Scientist: The target is a putative lipoprotein from Laribacter hongkongensis: MPKNIKPVNFLPAILLAICAFHVQQAHALCTLACSCSVSVTSVAFGTYNVFSPTPLTGTGSVDVSCGGVAGLLVPYDIAISAGAYPQTGVSTRRMANGSNMMAYSLYTNATRSIIWGDGTEGSQKISDSLTLVLLGNVSRSYPVYGSIPAGQMLTPGSYSDTPTVTLTYY

The starting nanobody, numbered sequentially along its chain, is: QVQLQESGGGLVQPGGSLRLSCAASGTLSSIKEVGWYRQAPGKERELVASISIRGNAAYAESVEGRFTISRDNVKNTLYLQMNSLKPEDTAMYYCRDSDSRSWGQGTQVTVSS

A model of the two together, with the target as the first chain:
């Protein structure tokens, strides 16, 4: 009997990575004089190529919007948690696909050298301020610079994490 | 105290663009917040856009998406790129350190057909 040779169907394996954010606010002394909120844009890294020799980068954003007494200067801090799957904390963030883990990092700067975190493990919060206007809100935007190191051998699928962005204003 | 001088205003049609400049006598990067303010006839001065000491921009809702503030630390100059200008953007524009108690003469922006 002749042997039947079946063609092997290769569907391209896609490794998709996204870092979405959960937002949290901590009010301080200006509750009657100001109100701040935060909104976020996810870091969508796109497709991770396990054979690429270079890191996969992406950019999200954290936007702070404040309103209240015109002319008031509102100082604040912005922290990002370690997410759901860190090894040790903010310096060892991972995205998950089930039990499969992909290491990644979030940075405050475009050269990706200062970890955006909570002040632990050598990370920094962002500390800044807004001057309020008479009508409506004023907003300031902070790019979130993400990086997924090259050379990770990963199971295909969707990898994600949802760190918490915490705004504390005073 | 840093001295700031505005320039670049003018007359423009709706939908047009202008770029304002603010020359500084001192170091802009040492200022906690520096920005552009405007005052329309019969209205209070209001913040339009600012840059914090970190270099991150803030915008009032009325101009977000149309105006872009930038800082050149080498030239020690603050810019406001104004696109898609509307008649309601007509005002005297000032650059100012958030800690300053005085205003310069400003630069007039007039948007009319």
């Amino acid at each position: 009997m002749p042997k039947n040779i079946k063609p092997v169907n290769f569907l391209p394996a896609i490794l998709l990575a996204i870092c979405a954010f959960h937002v949290q606010q901590a009010h301080a002394l200006c509750t009657l004089a100001c109100s701040c909120s935060v909104s976020v844009t996810s870091v969508a890294f796109g497709t991770y190529n396990v054979f690429s020799p270079t890191p996969l980068t992406g950019t999200g954003s954290v936007d702070v919007s404040c309103g209240g007494v015109a002319g008031l200067l509102v100082p604040y801090d912005i922290a990002i948690s370690a997410g759901a799957y860190p090894q040790t904390g903010v310096s060892t963030r991972r995205m998950a696909n089930g039990s499969n883990m992909m290491a990644y990092s979030l940075y405050t700067n475009a050269t990706r050298s200062i970890i955006w975190g909570d002040g632990t493990e050598g990370s920094q919060k962002i500390s800044d301020s807004l001057t309020l206007v008479l009508l409506g809100n004023v907003s300031r935007s902070y790019p979130v610079y993400g990086s997924i190191p090259a050379g990770q051998m990963l199971t295909p699928g969707s990898y994600s994490d949802t760190p918490t962005v915490t705004l504390t204003y005073y | 105290q840093v001295q700031l001088q505005e320039s670049g205003g003018g007359l423009v049609q709706p939908g047009g663009s202008l770029r304002l400049s603010c020359a500084a006598s001192g170091t802009l990067s040492s200022i906690k917040e520096v920005g552009w303010y405007r005052q329309a006839p019969g209205k209070e001065r209001e913040l339009v856009a600012s840059i914090s000491i970190r270099g991150n921009a803030a915008y009032a809702e009325s101009v977000e998406g149309r105006f872009t503030i930038s800082r050149d630390n080498v030239k020690n100059t603050l810019y406001l790129q104004m696109n898609s200008l509307k008649p309601e953007d007509t005002a005297m524009y000032y650059c100012r350190d958030s800690d300053s108690r005085s205003w310069g003469q400003g630069t007039q922006v007039t948007v009319s057909s």

Colleague: All structures and binding effects here are predictions, not measurements.

Scientist: The first design makes N56Y and A57T in CDR2. The binder's N56 rests against target R140 and Y142 and hydrogen-bonds with R140 and S141; A57 pairs backbones with S141. How would you describe the impact on binding?

Colleague: Strongly negative, most likely. No reliable binding pose emerges, and this pair cannot separate the edits' effects. The starting design stays.

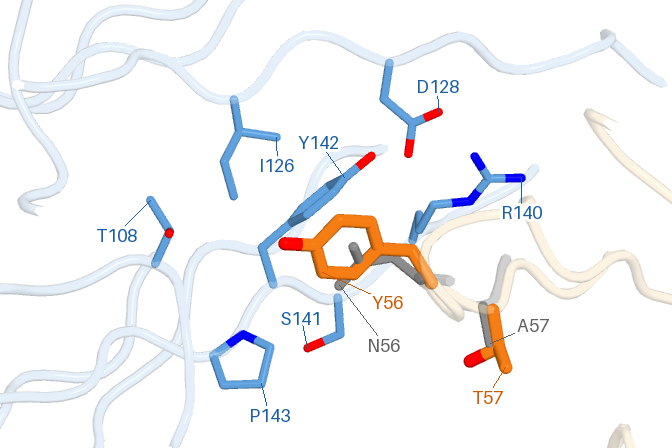
N56Y and A57T near target R140, S141 and Y142, with old side chains gray, new ones orange and target residues blue. Each close-up shows one of several predicted models, with close polar atoms joined by dashes; the description keeps to bonds found in a majority of the models.

Scientist: What do E33Y and A58D do to affinity? In CDR1, E33 salt-bridges to target R140 and hydrogen-bonds to T131, while A58 lies against R140.

Colleague: They lower predicted affinity sharply, leaving the pose uncertain. Removing R140's acidic partner may contribute, though either edit could be responsible.

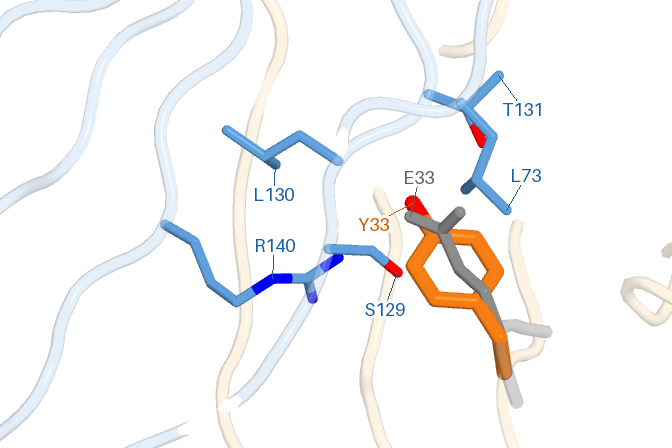
E33Y overlaid on the earlier pose, near target T131 and R140.

Scientist: The binder's R54 leans on target I126 and D128, and Y59 pairs backbones with S139. What happens with R54F and Y59L?

Colleague: Binding probably deteriorates badly, with no dependable placement. Losing a positive charge near the acidic D128 is one possible cause.

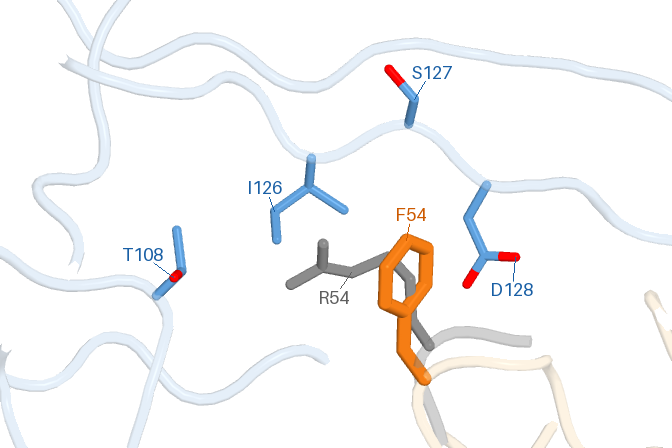
R54F near target I126 and D128.

Scientist: L28 in CDR1 has no steady target contact, and Y59 has that backbone bond. Is the L28I, Y59R variant stronger or weaker?

Colleague: Stronger, by prediction, so both edits carry forward. R59 keeps the backbone bond, lies against target S139, hydrogen-bonds to S141 and salt-bridges to D63. Its long, charged side chain plausibly explains the gain, although I28, still making no steady contact, changes too. Meanwhile, the binder's S52 loses its bond to D128, R54 leaves I126, and E33 approaches the like-charged D128.

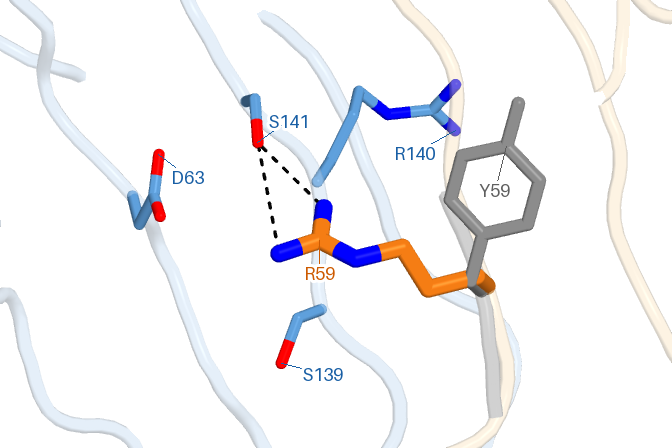
Y59R near target D63, S139 and S141.

Scientist: S52 now only grazes target R140, while R59 engages D63, S139 and S141. Are S52F and R59Y expected to increase affinity?

Colleague: No; a large decrease is expected, and the pose is unresolved. Tyrosine cannot form the salt bridge, and phenylalanine may be too bulky beside R140.

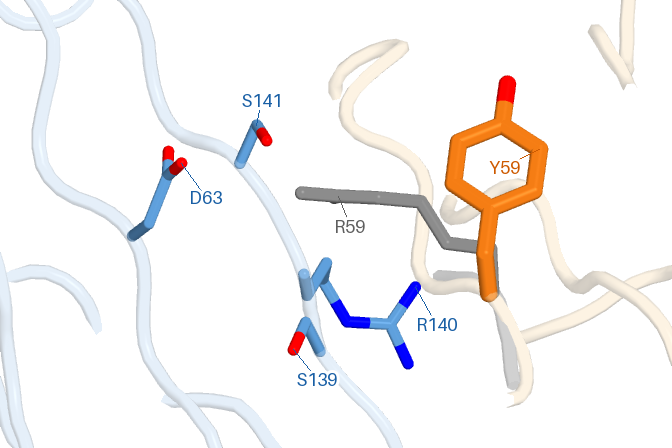
R59Y overlaid on the earlier pose, near target D63, S139 and S141.

Scientist: What is the expected outcome of N56Y with R101T? N56 still touches target R140, S141 and Y142; R101 in CDR3 has no steady contact.

Colleague: Probably diminished binding. Y56 sits against target R140, Y142 and P143 but loses asparagine's hydrogen bonds, which the added surface may not repay here. T101 makes no steady contact either.

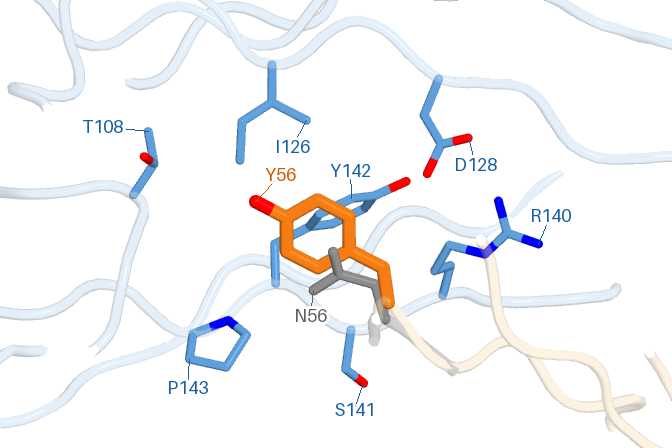
N56Y near target R140, Y142 and P143.

Scientist: How would you describe the impact of S52T with A57T? S52 brushes target R140, and A57 pairs with S141.

Colleague: Very negative, most likely, with no trustworthy pose. Both edits introduce side chains that branch close to the backbone, but I cannot apportion the loss.

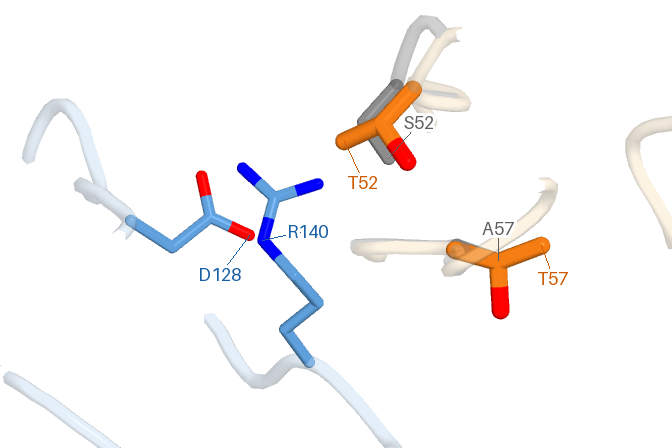
S52T and A57T near target D128 and R140.

Scientist: What does N56Y alone do, replacing the asparagine bonded to target R140 and S141?

Colleague: It lowers predicted affinity steeply, and the binder finds no settled position. In this background, tyrosine seems a poor exchange for those hydrogen bonds.

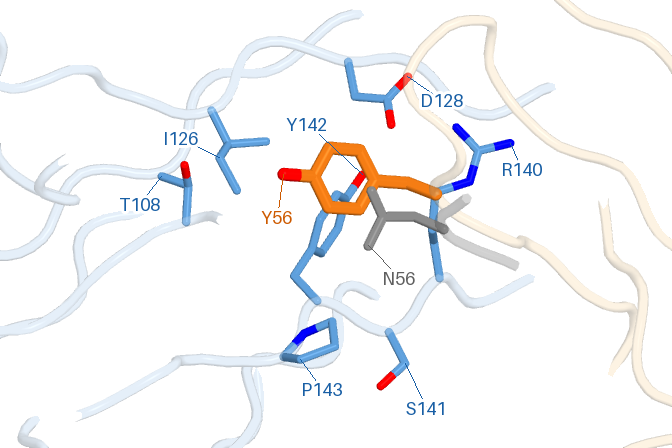
N56Y near target R140, S141 and Y142.

Scientist: What happens when the best design so far, with R59, carries N56Y and A57T? The old residues contact the target's R140 to Y142 stretch.

Colleague: Binding probably deteriorates severely again, without a credible pose. The R59 background does not rescue this pair.

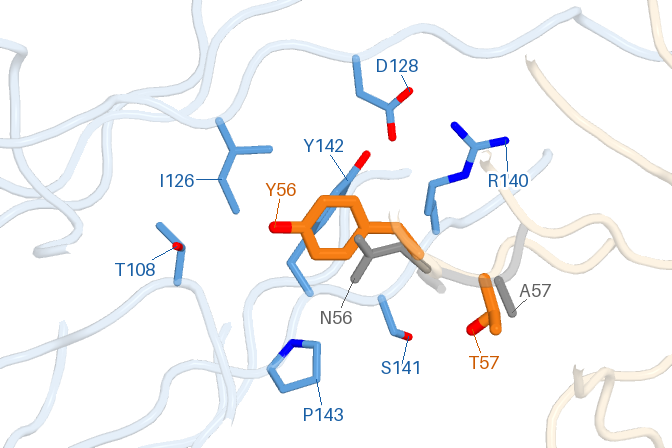
N56Y and A57T near target R140, S141 and Y142.

Scientist: The binder's S50 skims target R140, and R54 now hydrogen-bonds to the backbone of S127. Is the S50T, R54N variant stronger or weaker?

Colleague: Much weaker, as modelled, with an uncertain placement. Asparagine may be too short to reach S127, but S50T could also matter.

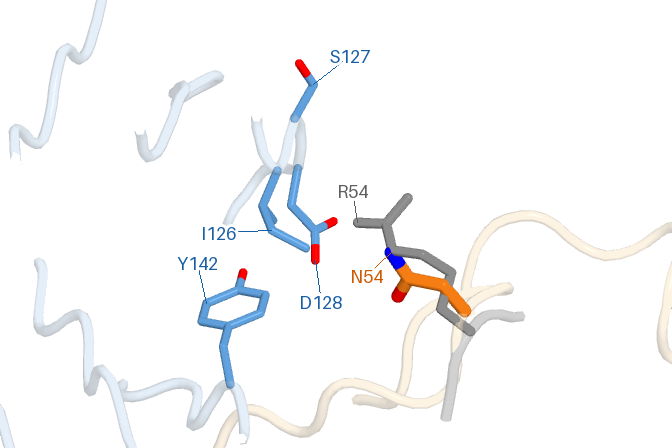
R54N near target I126, S127 and D128.

Scientist: Is A57T alone expected to increase affinity? The alanine pairs backbones with target S141.

Colleague: No; a large decrease is expected, with no convincing pose. Threonine can make the same backbone bond, so its branched side chain perhaps disturbs the local fit. This could account for the earlier losses involving A57T.

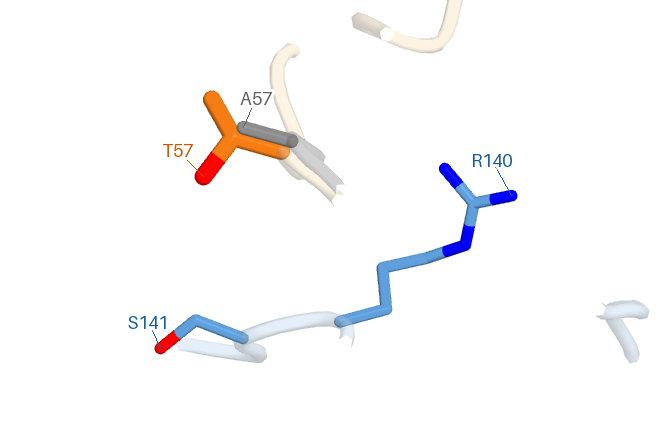
A57T near target R140 and S141.

Scientist: What is the expected outcome of I53S with N56Y? I53 has no steady target contact, and N56 retains its contacts with target R140, S141 and Y142.

Colleague: Probably improved binding, and both edits carry forward. Y56 nestles against target I126, R140, Y142 and P143, keeping a backbone hydrogen bond to R140. The binder's L47 touches V133 and E33 is no longer close to D128, though E64 nears the like-charged D63.

Since N56Y alone fares badly, I53S makes the difference, despite S53 having no steady contact. It may let the loop seat the ring better, but the contacts don't establish that.

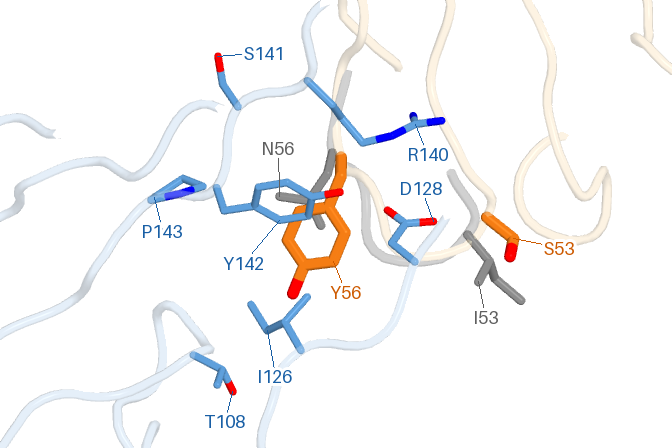
I53S and N56Y near target I126, R140, Y142 and P143.

Scientist: How would you describe the impact of S52T alone? The serine still only grazes target R140.

Colleague: Positive, most likely, making this the best design so far. T52 rests against R140, presumably helped by its extra methyl group. Y56 loses its backbone bond to R140, while the binder's E64 no longer sits near target D63. An edit from a losing pair can thus help in another setting.

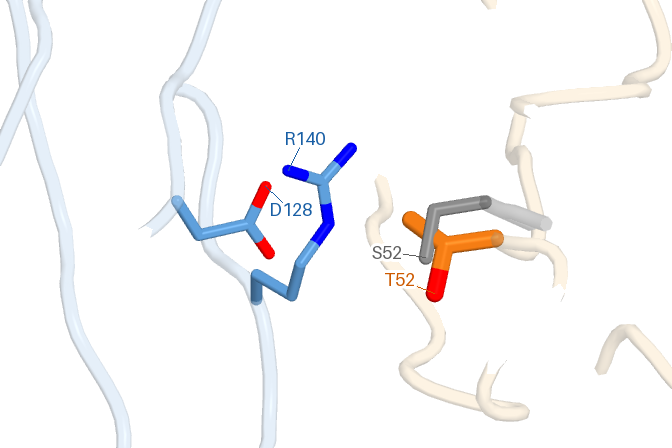
S52T near target D128 and R140.

Scientist: What do Y56H and R59Y do to affinity? Y56 covers target I126, R140, Y142 and P143, and R59 engages D63, S139 and S141.

Colleague: They lower it, according to the prediction. H56 touches R140 and Y142 and regains the backbone bond to R140, but misses I126 and P143. Y59 keeps only its backbone pairing with S139, and L47 leaves V133. The smaller ring and missing salt bridge could both contribute.

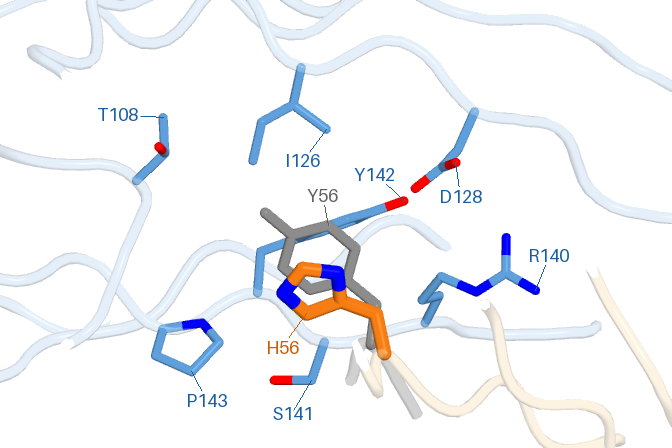
Y56H near target I126, R140, Y142 and P143.

Scientist: What happens with Y56M, replacing the ring that lies across target I126, R140, Y142 and P143?

Colleague: Binding probably deteriorates greatly, and the pose becomes unreliable. Methionine is hydrophobic but flexible, and presumably cannot supply tyrosine's broad, flat face.

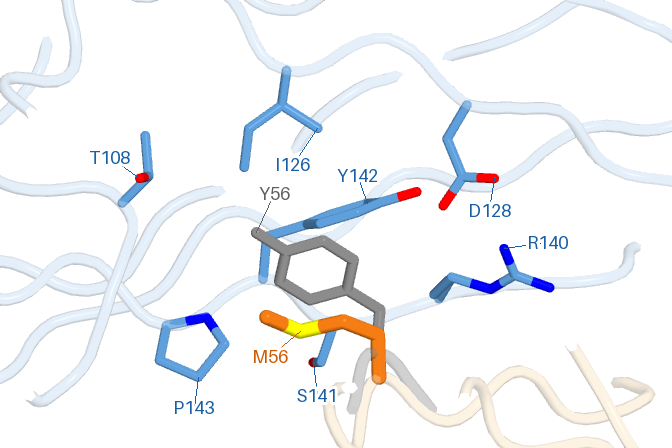
Y56M near target I126, R140, Y142 and P143.

Scientist: The binder's E33 salt-bridges to target R140, and R59 to D63. Is the E33F, R59T variant stronger or weaker?

Colleague: Far weaker, by prediction, with no well-defined pose. Neither replacement can form a salt bridge, a likely cause, though their separate costs are unknown.

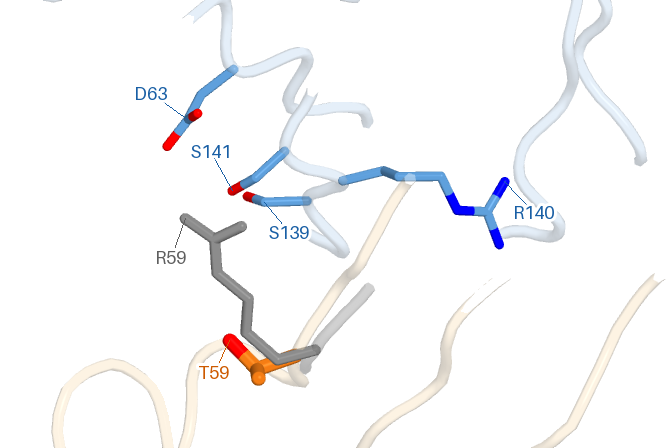
R59T overlaid on the earlier pose, near target D63, S139 and S141.

Scientist: Which design comes out best overall?

Colleague: The one carrying L28I, S52T, I53S, N56Y and Y59R. It is predicted to bind far better than the start, with a confidently modelled interface: QVQLQESGGGLVQPGGSLRLSCAASGTISSIKEVGWYRQAPGKERELVASITSRGYAARAESVEGRFTISRDNVKNTLYLQMNSLKPEDTAMYYCRDSDSRSWGQGTQVTVSS

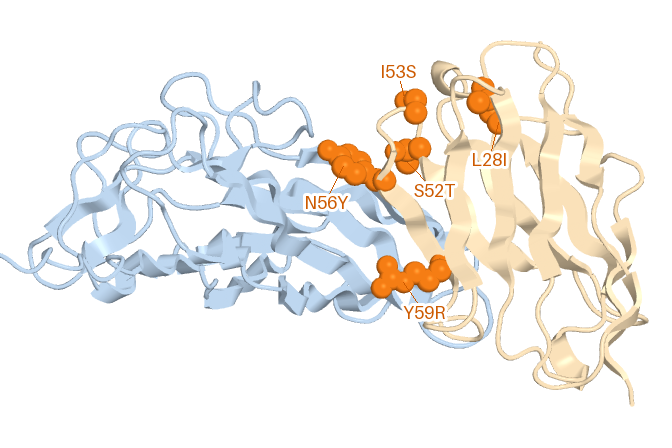
The final complex, with the target pale blue, the binder pale orange and the changed side chains as orange spheres.

Scientist: What does this target want from a binder?

Colleague: The predictions favor backbone pairing along the target's N137 to S141 stretch, through binder A57, R59 and E61. Around target R140, they favor an acid at binder position 33, threonine at 52 and the small A58. Arginine at 59 reaches target D63, and hydrophobic L47 meets V133. Tyrosine at 56 suits the patch of target I126, R140, Y142 and P143, but helps only in designs that also carry S53.

They argue against threonine at 57 and methionine at 56. Replacing E33, R54 or R59, or putting phenylalanine at 52, also looks risky, although that evidence comes only from paired edits.